# Side-chain substitutions in a minibinder directed at ZapA

The target was cell division protein ZapA from Rhodobacterales, possibly a single domain of it: MPEVKIEIGGRSFAVACQEGEEQFLYSAASLLDREAQTLLEQVGRMPEERMLLMAGLMLADKLVGSEERARAERAEASKLVQQIETLKAAPAERVEIPVVPDALRESLAEMAAQAEALADRIEESEES

The starting design was an 85-residue minibinder with two helices: SEEEEDEEDEELIEQDMAMIRMFSEKMRRLIEKLEKILSDDDEDDEDEVEAELLAGKIRRYALMINFLKSSIKRHKKKLKKRRKQ

Structure prediction before any mutation:
Amino acid sequence: MPEVKIEIGGRSFAVACQEGEEQFLYSAASLLDREAQTLLEQVGRMPEERMLLMAGLMLADKLVGSEERARAERAEASKLVQQIETLKAAPAERVEIPVVPDALRESLAEMAAQAEALADRIEESEES
Amino acid sequence: SEEEEDEEDEELIEQDMAMIRMFSEKMRRLIEKLEKILSDDDEDDEDEVEAELLAGKIRRYALMINFLKSSIKRHKKKLKKRRKQ
Repeated sequence: MPEVKIEIGGRSFAVACQEGEEQFLYSAASLLDREAQTLLEQVGRMPEERMLLMAGLMLADKLVGSEERARAERAEASKLVQQIETLKAAPAERVEIPVVPDALRESLAEMAAQAEALADRIEESEES
Repeated sequence: SEEEEDEEDEELIEQDMAMIRMFSEKMRRLIEKLEKILSDDDEDDEDEVEAELLAGKIRRYALMINFLKSSIKRHKKKLKKRRKQ
């Protein structure tokens, strides 16, 4: 089983992989290294385990966001297809929908206020 | 040595604080963008989707910050215990 050397955040790791999958491993390591470089630039040196964990979380966040966007795009495409089929087959019916987004917006406003307060406390602590 | 352990914990706390500052700045920019969308009287379906995507990302940054706050609390506890001995 071949062993490849990957670099993440200025650190080298030896990883066993199946023959023929080396390029996939390099590509995956490059994505993780991008997040790790952001951490080094903005935060500075940190223990290897902590760097890998935080870089992984940052990459996972980007993956979740990308999947949410793709899901929304498929839902919109599906709505358009349904509207076209309805127009071809039958007269349209009206539907009104009120409520759930308001609760979500209020929850986000609360989280935003908490995050701003936290950021202010951090800035004051740093200046002291 | 206890002196070396204190230094390690202090350094880890500083790193956690720096990461909180980084995530908080990213979060602040997203909150500003979200507030702009929500204050616009001319909202459409695409604005609603964008707001939901921003909300999700803001929440995930908040979770990362909470994780880092718990990490700071743990290291401060270790410093307190060693200083009392």

The site combined a hydrophobic patch (target L39, V43, M54, L57 and M58), a loop (target R45 to P47) and charged helical positions (target R50, D61, E68 and R69). Binder helix 1 lay along the loop and the patch, while helix 2 ran from the patch across the charged stretch. Both also met target residues between R105 and I122.

All structures and binding changes described here were computed, not measured in the laboratory. Each mutant was built on and compared with the reference, the best design at that point.

## 1. Q15L and R59L

The Q15L and R59L substitutions left predicted affinity about the same, and neither was retained. In helix 1, L15 preserved the glutamine's contact with target M46 but could not donate its hydrogen bond to the backbone of target R45. In helix 2, L59 lost the arginine's contact with target M111. Neither interaction appeared essential.

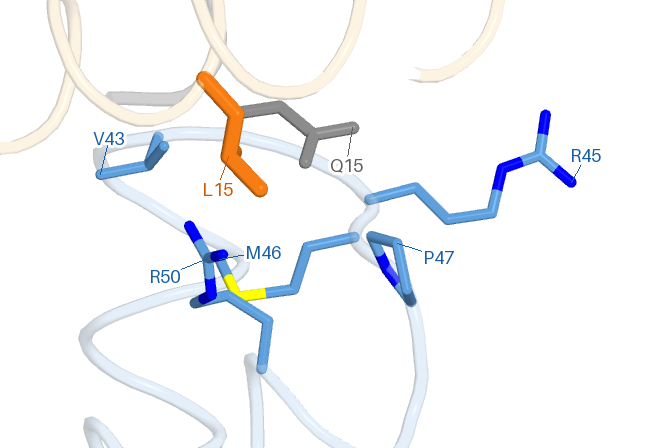
Q15L beside target V43, R45, M46, P47 and R50, with the old side chain in gray, the new one in orange and target residues in blue. In every panel, a dashed line is a polar contact in that particular model; the discussion ignores those that don't recur across predictions.

## 2. E35L

When E35L was introduced, modelled binding held steady and the reference stood. Neither glutamate nor leucine at this helix 1 position made a lasting contact with the target, so the added hydrophobic surface presumably had nothing to bury against.

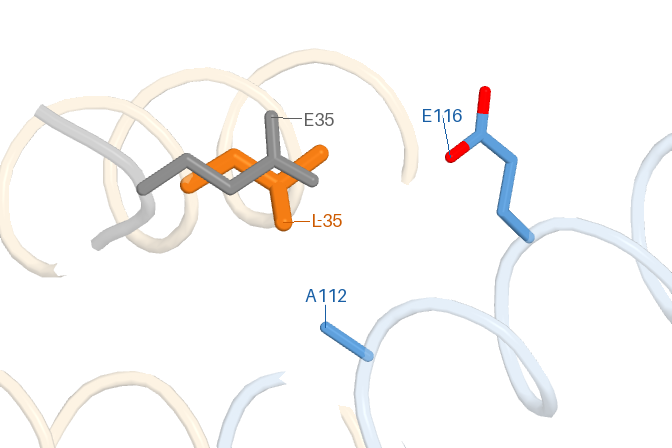
E35L with target A112 and E116.

## 3. L12G and L68N

The combined effect of L12G and L68N on predicted binding was negligible, and the pair was set aside. Glycine removed the helix 1 side chain that had rested against target P47 and R50. In helix 2, N68 exchanged hydrophobic contact with target M54 for a hydrogen bond to target R50. The pose also shifted, and this mutant alone could not distinguish two neutral changes from two opposing ones.

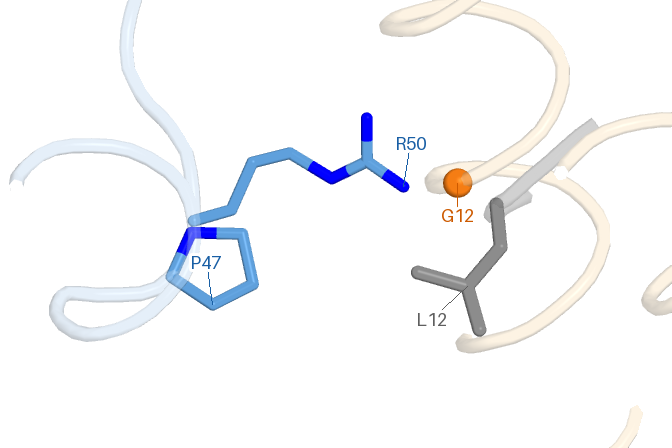
L12G with target P47 and R50.

## 4. L68N

The L68N mutant was predicted to bind better and became the reference. N68 only grazed target M54 and this time formed no hydrogen bond to target R50. Instead, that arginine gained hydrogen bonds to binder Q15 and the backbone of binder L12, while binder M64 lost contact with target L57.

A smaller, polar residue may have allowed the target arginine to settle against helix 1. The comparison with mutant 3 also implied that L12G had cancelled this benefit.

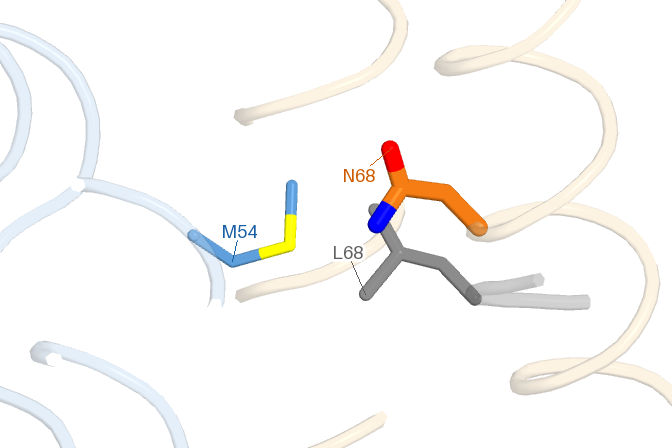
L68N with target M54.

## 5. M19I and R60Y

With M19I and R60Y, the complex was expected to be far less stable, and both were rejected. The mutant could not be placed reliably on the target. In the reference, binder M19 had reached target L39, V43 and M54, while binder R60 had lain against target V64 and formed salt bridges with target D61 and E68. Isoleucine is shorter and branched, and tyrosine lacks the positive charge, so either could have been responsible.

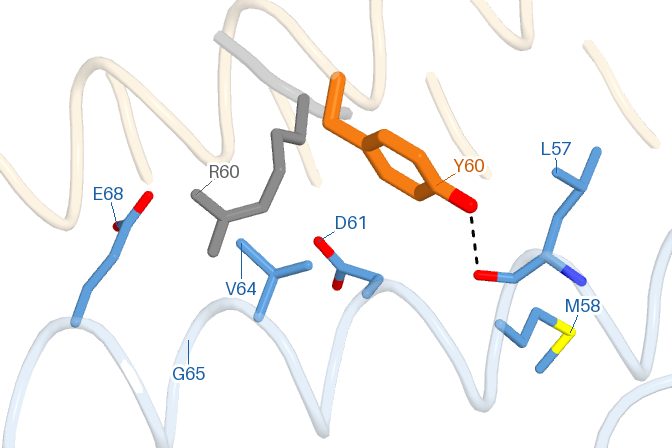
R60Y with target L57, M58, D61, V64, G65 and E68.

## 6. L12T and M64A

The L12T and M64A substitutions severely compromised predicted affinity and were discarded. No dependable binding geometry emerged. Binder L12 had covered target P47 and R50, and binder M64 had leaned on target D61. Both replacements reduced nonpolar bulk at the interface, a plausible cause, although their contributions were not separated.

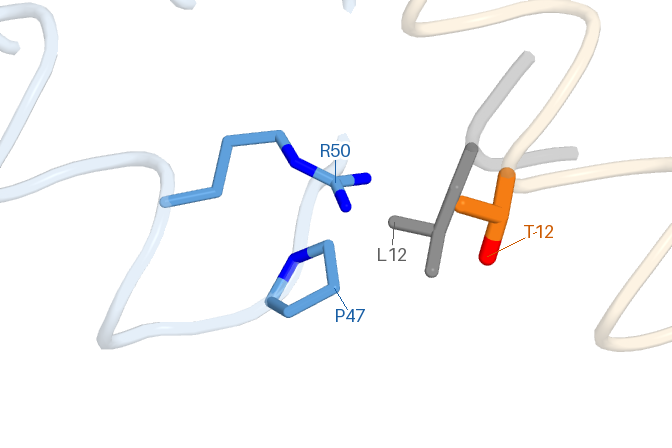
L12T with target P47 and R50.

## 7. I20V and K26L

When I20V and K26L were introduced into helix 1, modelled binding declined sharply, and the reference was kept. The mutant's position on the target was uncertain. Binder I20 had only brushed target L118 and I122, and binder K26 had scarcely reached target Q42. These marginal contacts did not explain so large a loss.

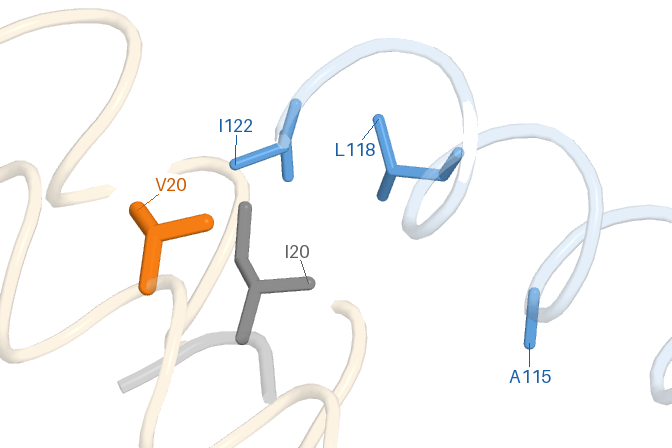
I20V with target A115, L118 and I122.

## 8. I13R and L53E

The effect of I13R and L53E was a large reduction in predicted binding, so neither was carried forward. The model yielded no trustworthy arrangement of the complex. Binder I13 had been only peripheral to target E126, whereas binder L53 had rested on target E68 and R69. A glutamate there might have repelled target E68 and removed useful nonpolar cover, but it was not tested alone.

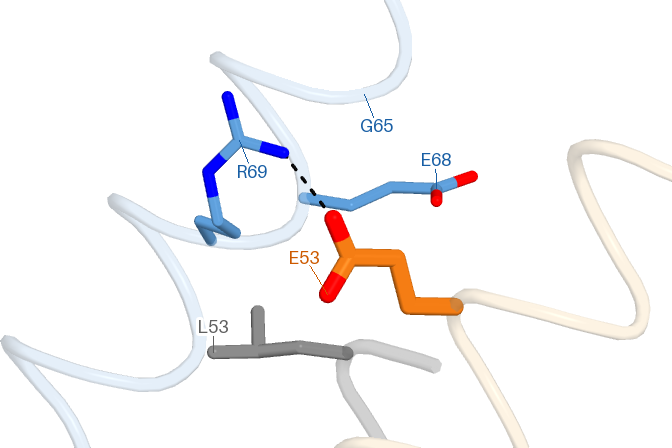
L53E with target G65, E68 and R69.

## 9. Q15N and G56S

The mutant carrying Q15N and G56S bound better in the prediction and replaced the reference. The shorter N15 kept the contact with target M46 and the hydrogen bond to the backbone of target R45, but no longer bonded to target R50. In helix 2, S56 supplied a hydrogen bond to target E68, where glycine had made no steady contact.

Elsewhere, binder E11 gained a salt bridge with target R45, binder M19 met target R50, and the backbone of binder L38 bonded to target R105. The backbone bond from binder L12 to target R50 was lost, as was the contact of binder M22 with target M58. The serine's new bond offered one explanation, but the gain could be credited only to the pair.

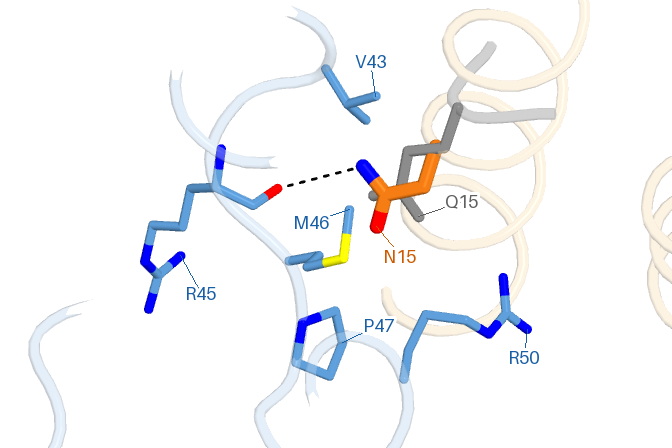
Q15N with target V43, R45, M46, P47 and R50.

## 10. E11Q and M64F

Once the binder acquired E11Q and M64F, the complex was computed to be more stable, and this mutant became the reference. Q11 gave up the salt bridge with target R45 and merely skirted the loop. F64 kept the contact with target D61 and extended to target L57, suggesting that the ring filled the edge of the hydrophobic patch better than methionine. Neither substitution was tested separately.

Binder N15 also gained contact with target V43, while binder M19, M27 and L38 lost their interactions with target R50, A115 and R105, respectively.

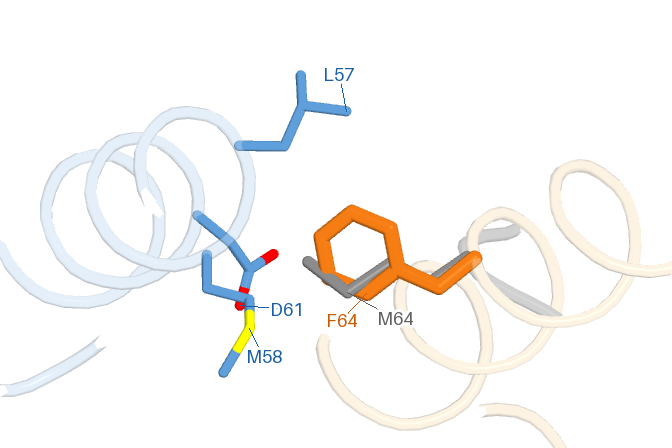
M64F with target L57, M58 and D61.

## 11. A18R and S71Q

The A18R and S71Q substitutions spared predicted affinity without improving it, and were not adopted. R18 lay against target V43 as alanine had, and Q71 preserved the serine's hydrogen bond to target R50. Binder R74 no longer sat close to the like charge of target R50, with no evident benefit. Both positions appeared to have room for longer side chains that maintained the same contacts.

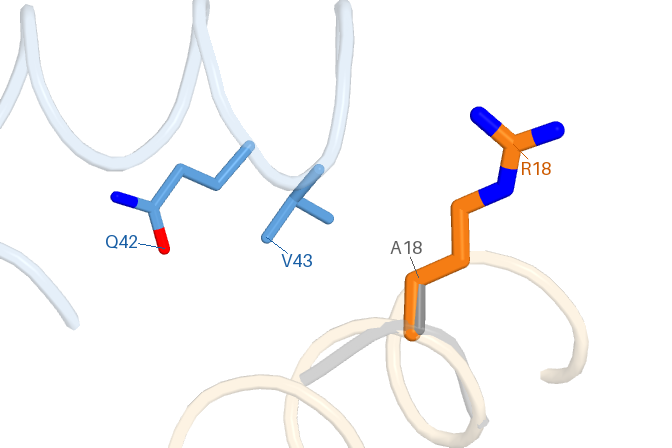
A18R with target Q42 and V43, the old binder superimposed on the new pose.

## 12. A18L and R60P

When A18L and R60P were introduced, predicted binding fell steeply, and both were dropped. The mutant had no well-defined placement. Binder position 18, beside target V43, had just accommodated arginine, which made proline the likelier cause. It removed the charge that had paired with target D61 and E68 and, lacking a backbone amide hydrogen, could have distorted helix 2.

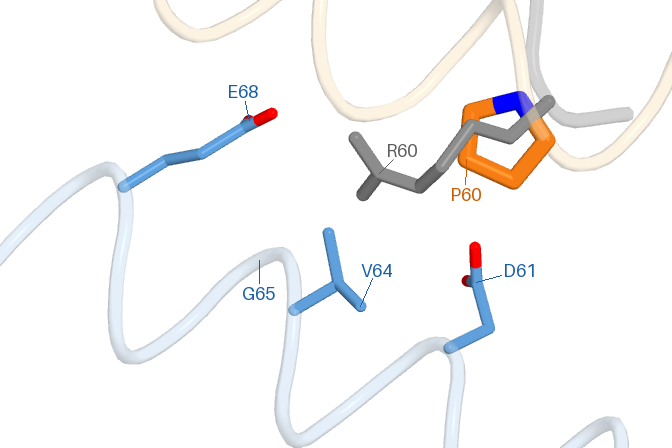
R60P with target D61, V64, G65 and E68, the mutant superimposed on the earlier design's pose.

## 13. E8M and E46A

The effect of E8M and E46A on modelled binding was minimal, leaving the reference unchanged. Near the start of helix 1, M8 touched target P47 just as glutamate had. Position 46 in binder helix 2 had no consistent partner before or after. Neither acidic group seemed important for recognition.

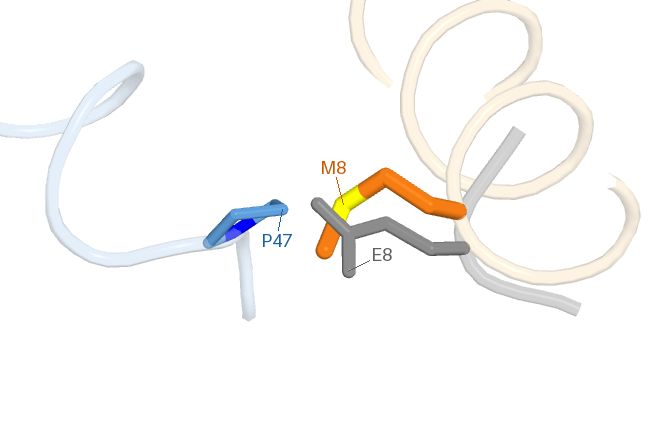
E8M with target P47.

## 14. D16Y and S56L

The mutant carrying D16Y and S56L was predicted to bind far worse and was rejected. Y16 lay against target R50 and hydrogen-bonded to it, but the aspartate's salt bridge was gone. L56 touched target E68 without the serine's hydrogen bond. Binder L12 and S71 also lost their interactions with target R50. Bulky replacements seemed to be poor substitutes for compact polar partners of these charges, although the loss could not be apportioned.

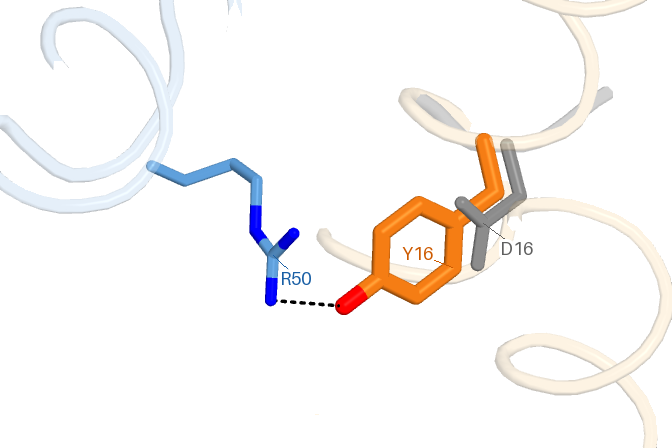
D16Y with target R50, the old binder superimposed on the new pose.

## 15. F67L

With F67L, the complex was expected to be about as stable as before, and phenylalanine was retained. The ring in helix 2 had rested on target M54, whereas leucine made only a glancing contact with target L57. The aromatic contact therefore appeared dispensable, at least when a sizeable hydrophobic residue remained.

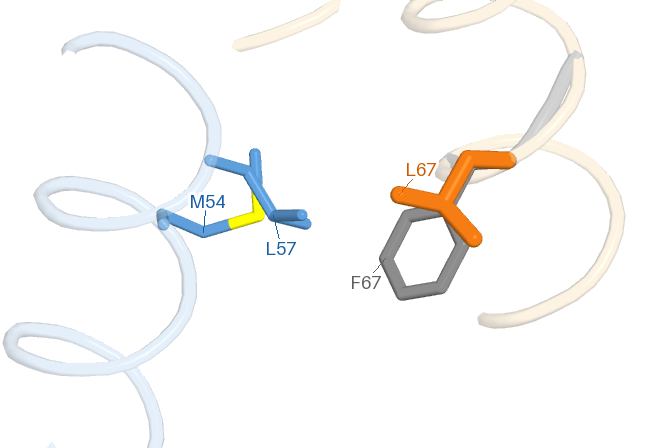
F67L with target M54 and L57, the old binder superimposed on the new pose.

## 16. L53Y

The L53Y substitution lowered predicted affinity and was not kept. Leucine had lain across target E68 and R69, while tyrosine met target G65 and R69 and lost target E68. The rigid ring may have fitted the aliphatic portions of these charged side chains less well than leucine did.

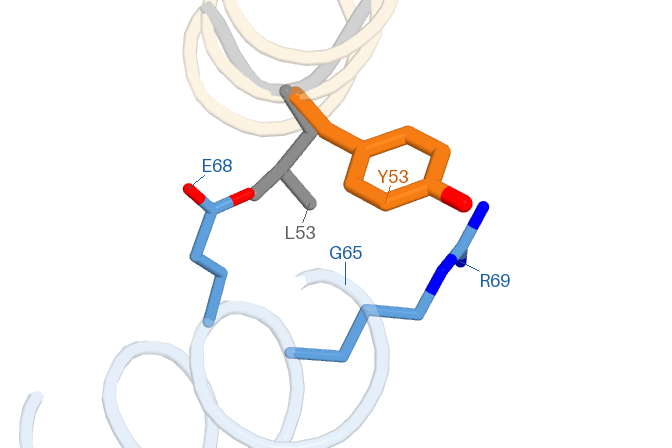
L53Y with target G65, E68 and R69, the old binder superimposed on the new pose.

## 17. L53F and F67V

When L53F and F67V were introduced, modelled binding declined, and the reference stood. F53 kept target E68 and R69 and also reached target A72, and binder M19 regained target R50. V67, however, lost target M54 and found no other partner. Valine may have been too small, or an aromatic residue at binder position 53 may again have fitted poorly despite its added contact.

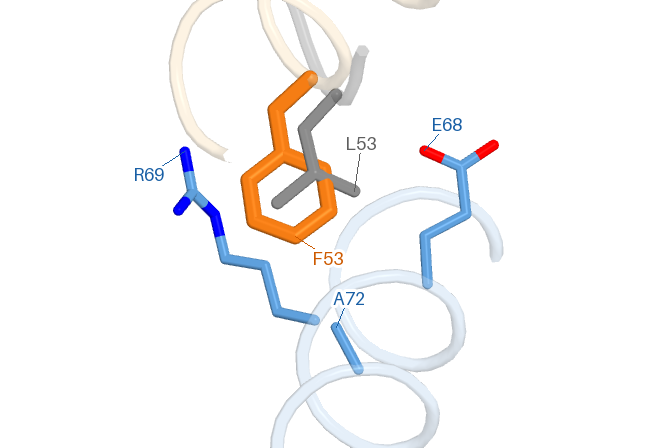
L53F with target E68, R69 and A72.

## The final design and the target's preferences

The best design overall was mutant 10, carrying E11Q, Q15N, G56S, M64F and L68N: SEEEEDEEDEQLIENDMAMIRMFSEKMRRLIEKLEKILSDDDEDDEDEVEAELLASKIRRYALFINFNKSSIKRHKKKLKKRRKQ

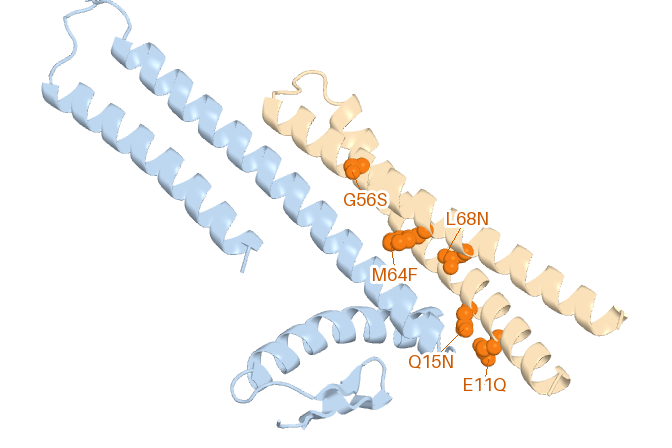
The final complex, with the target in pale blue, the binder in pale orange and side chains that differ from the start as orange spheres.

This design was predicted to bind far better than the starting one, with a confidently modelled interface that no longer included steady contacts with target R105 to I122.

The predictions favored nonpolar cover for the hydrophobic patch: binder M19, M22 and F23 over target L39, V43, M54 and M58, binder F64 against target L57, and phenylalanine or leucine at binder position 67. Leucine was preferred at binder position 12, against target P47 and R50, and at position 53, across target E68 and R69.

Around the target's charges, they favored complementary polar groups. Target R50 was held by a salt bridge from binder D16 and hydrogen bonds from binder S71 and H75, and asparagine outperformed leucine at nearby binder position 68. Target D61 and E68 were met by binder K57, R60 and S56. Binder N15 bonded to the target loop, while binder D45 and E50 paired with target K79 and R69.

The predictions argued against tyrosine at binder position 53. With less certainty, because the substitutions came in pairs, they also disfavored replacing binder R60, shrinking binder positions 12 or 64, placing glutamate or phenylalanine at 53, and putting bulky residues at 16 and 56. Added hydrophobicity at positions away from the target offered no predicted gain.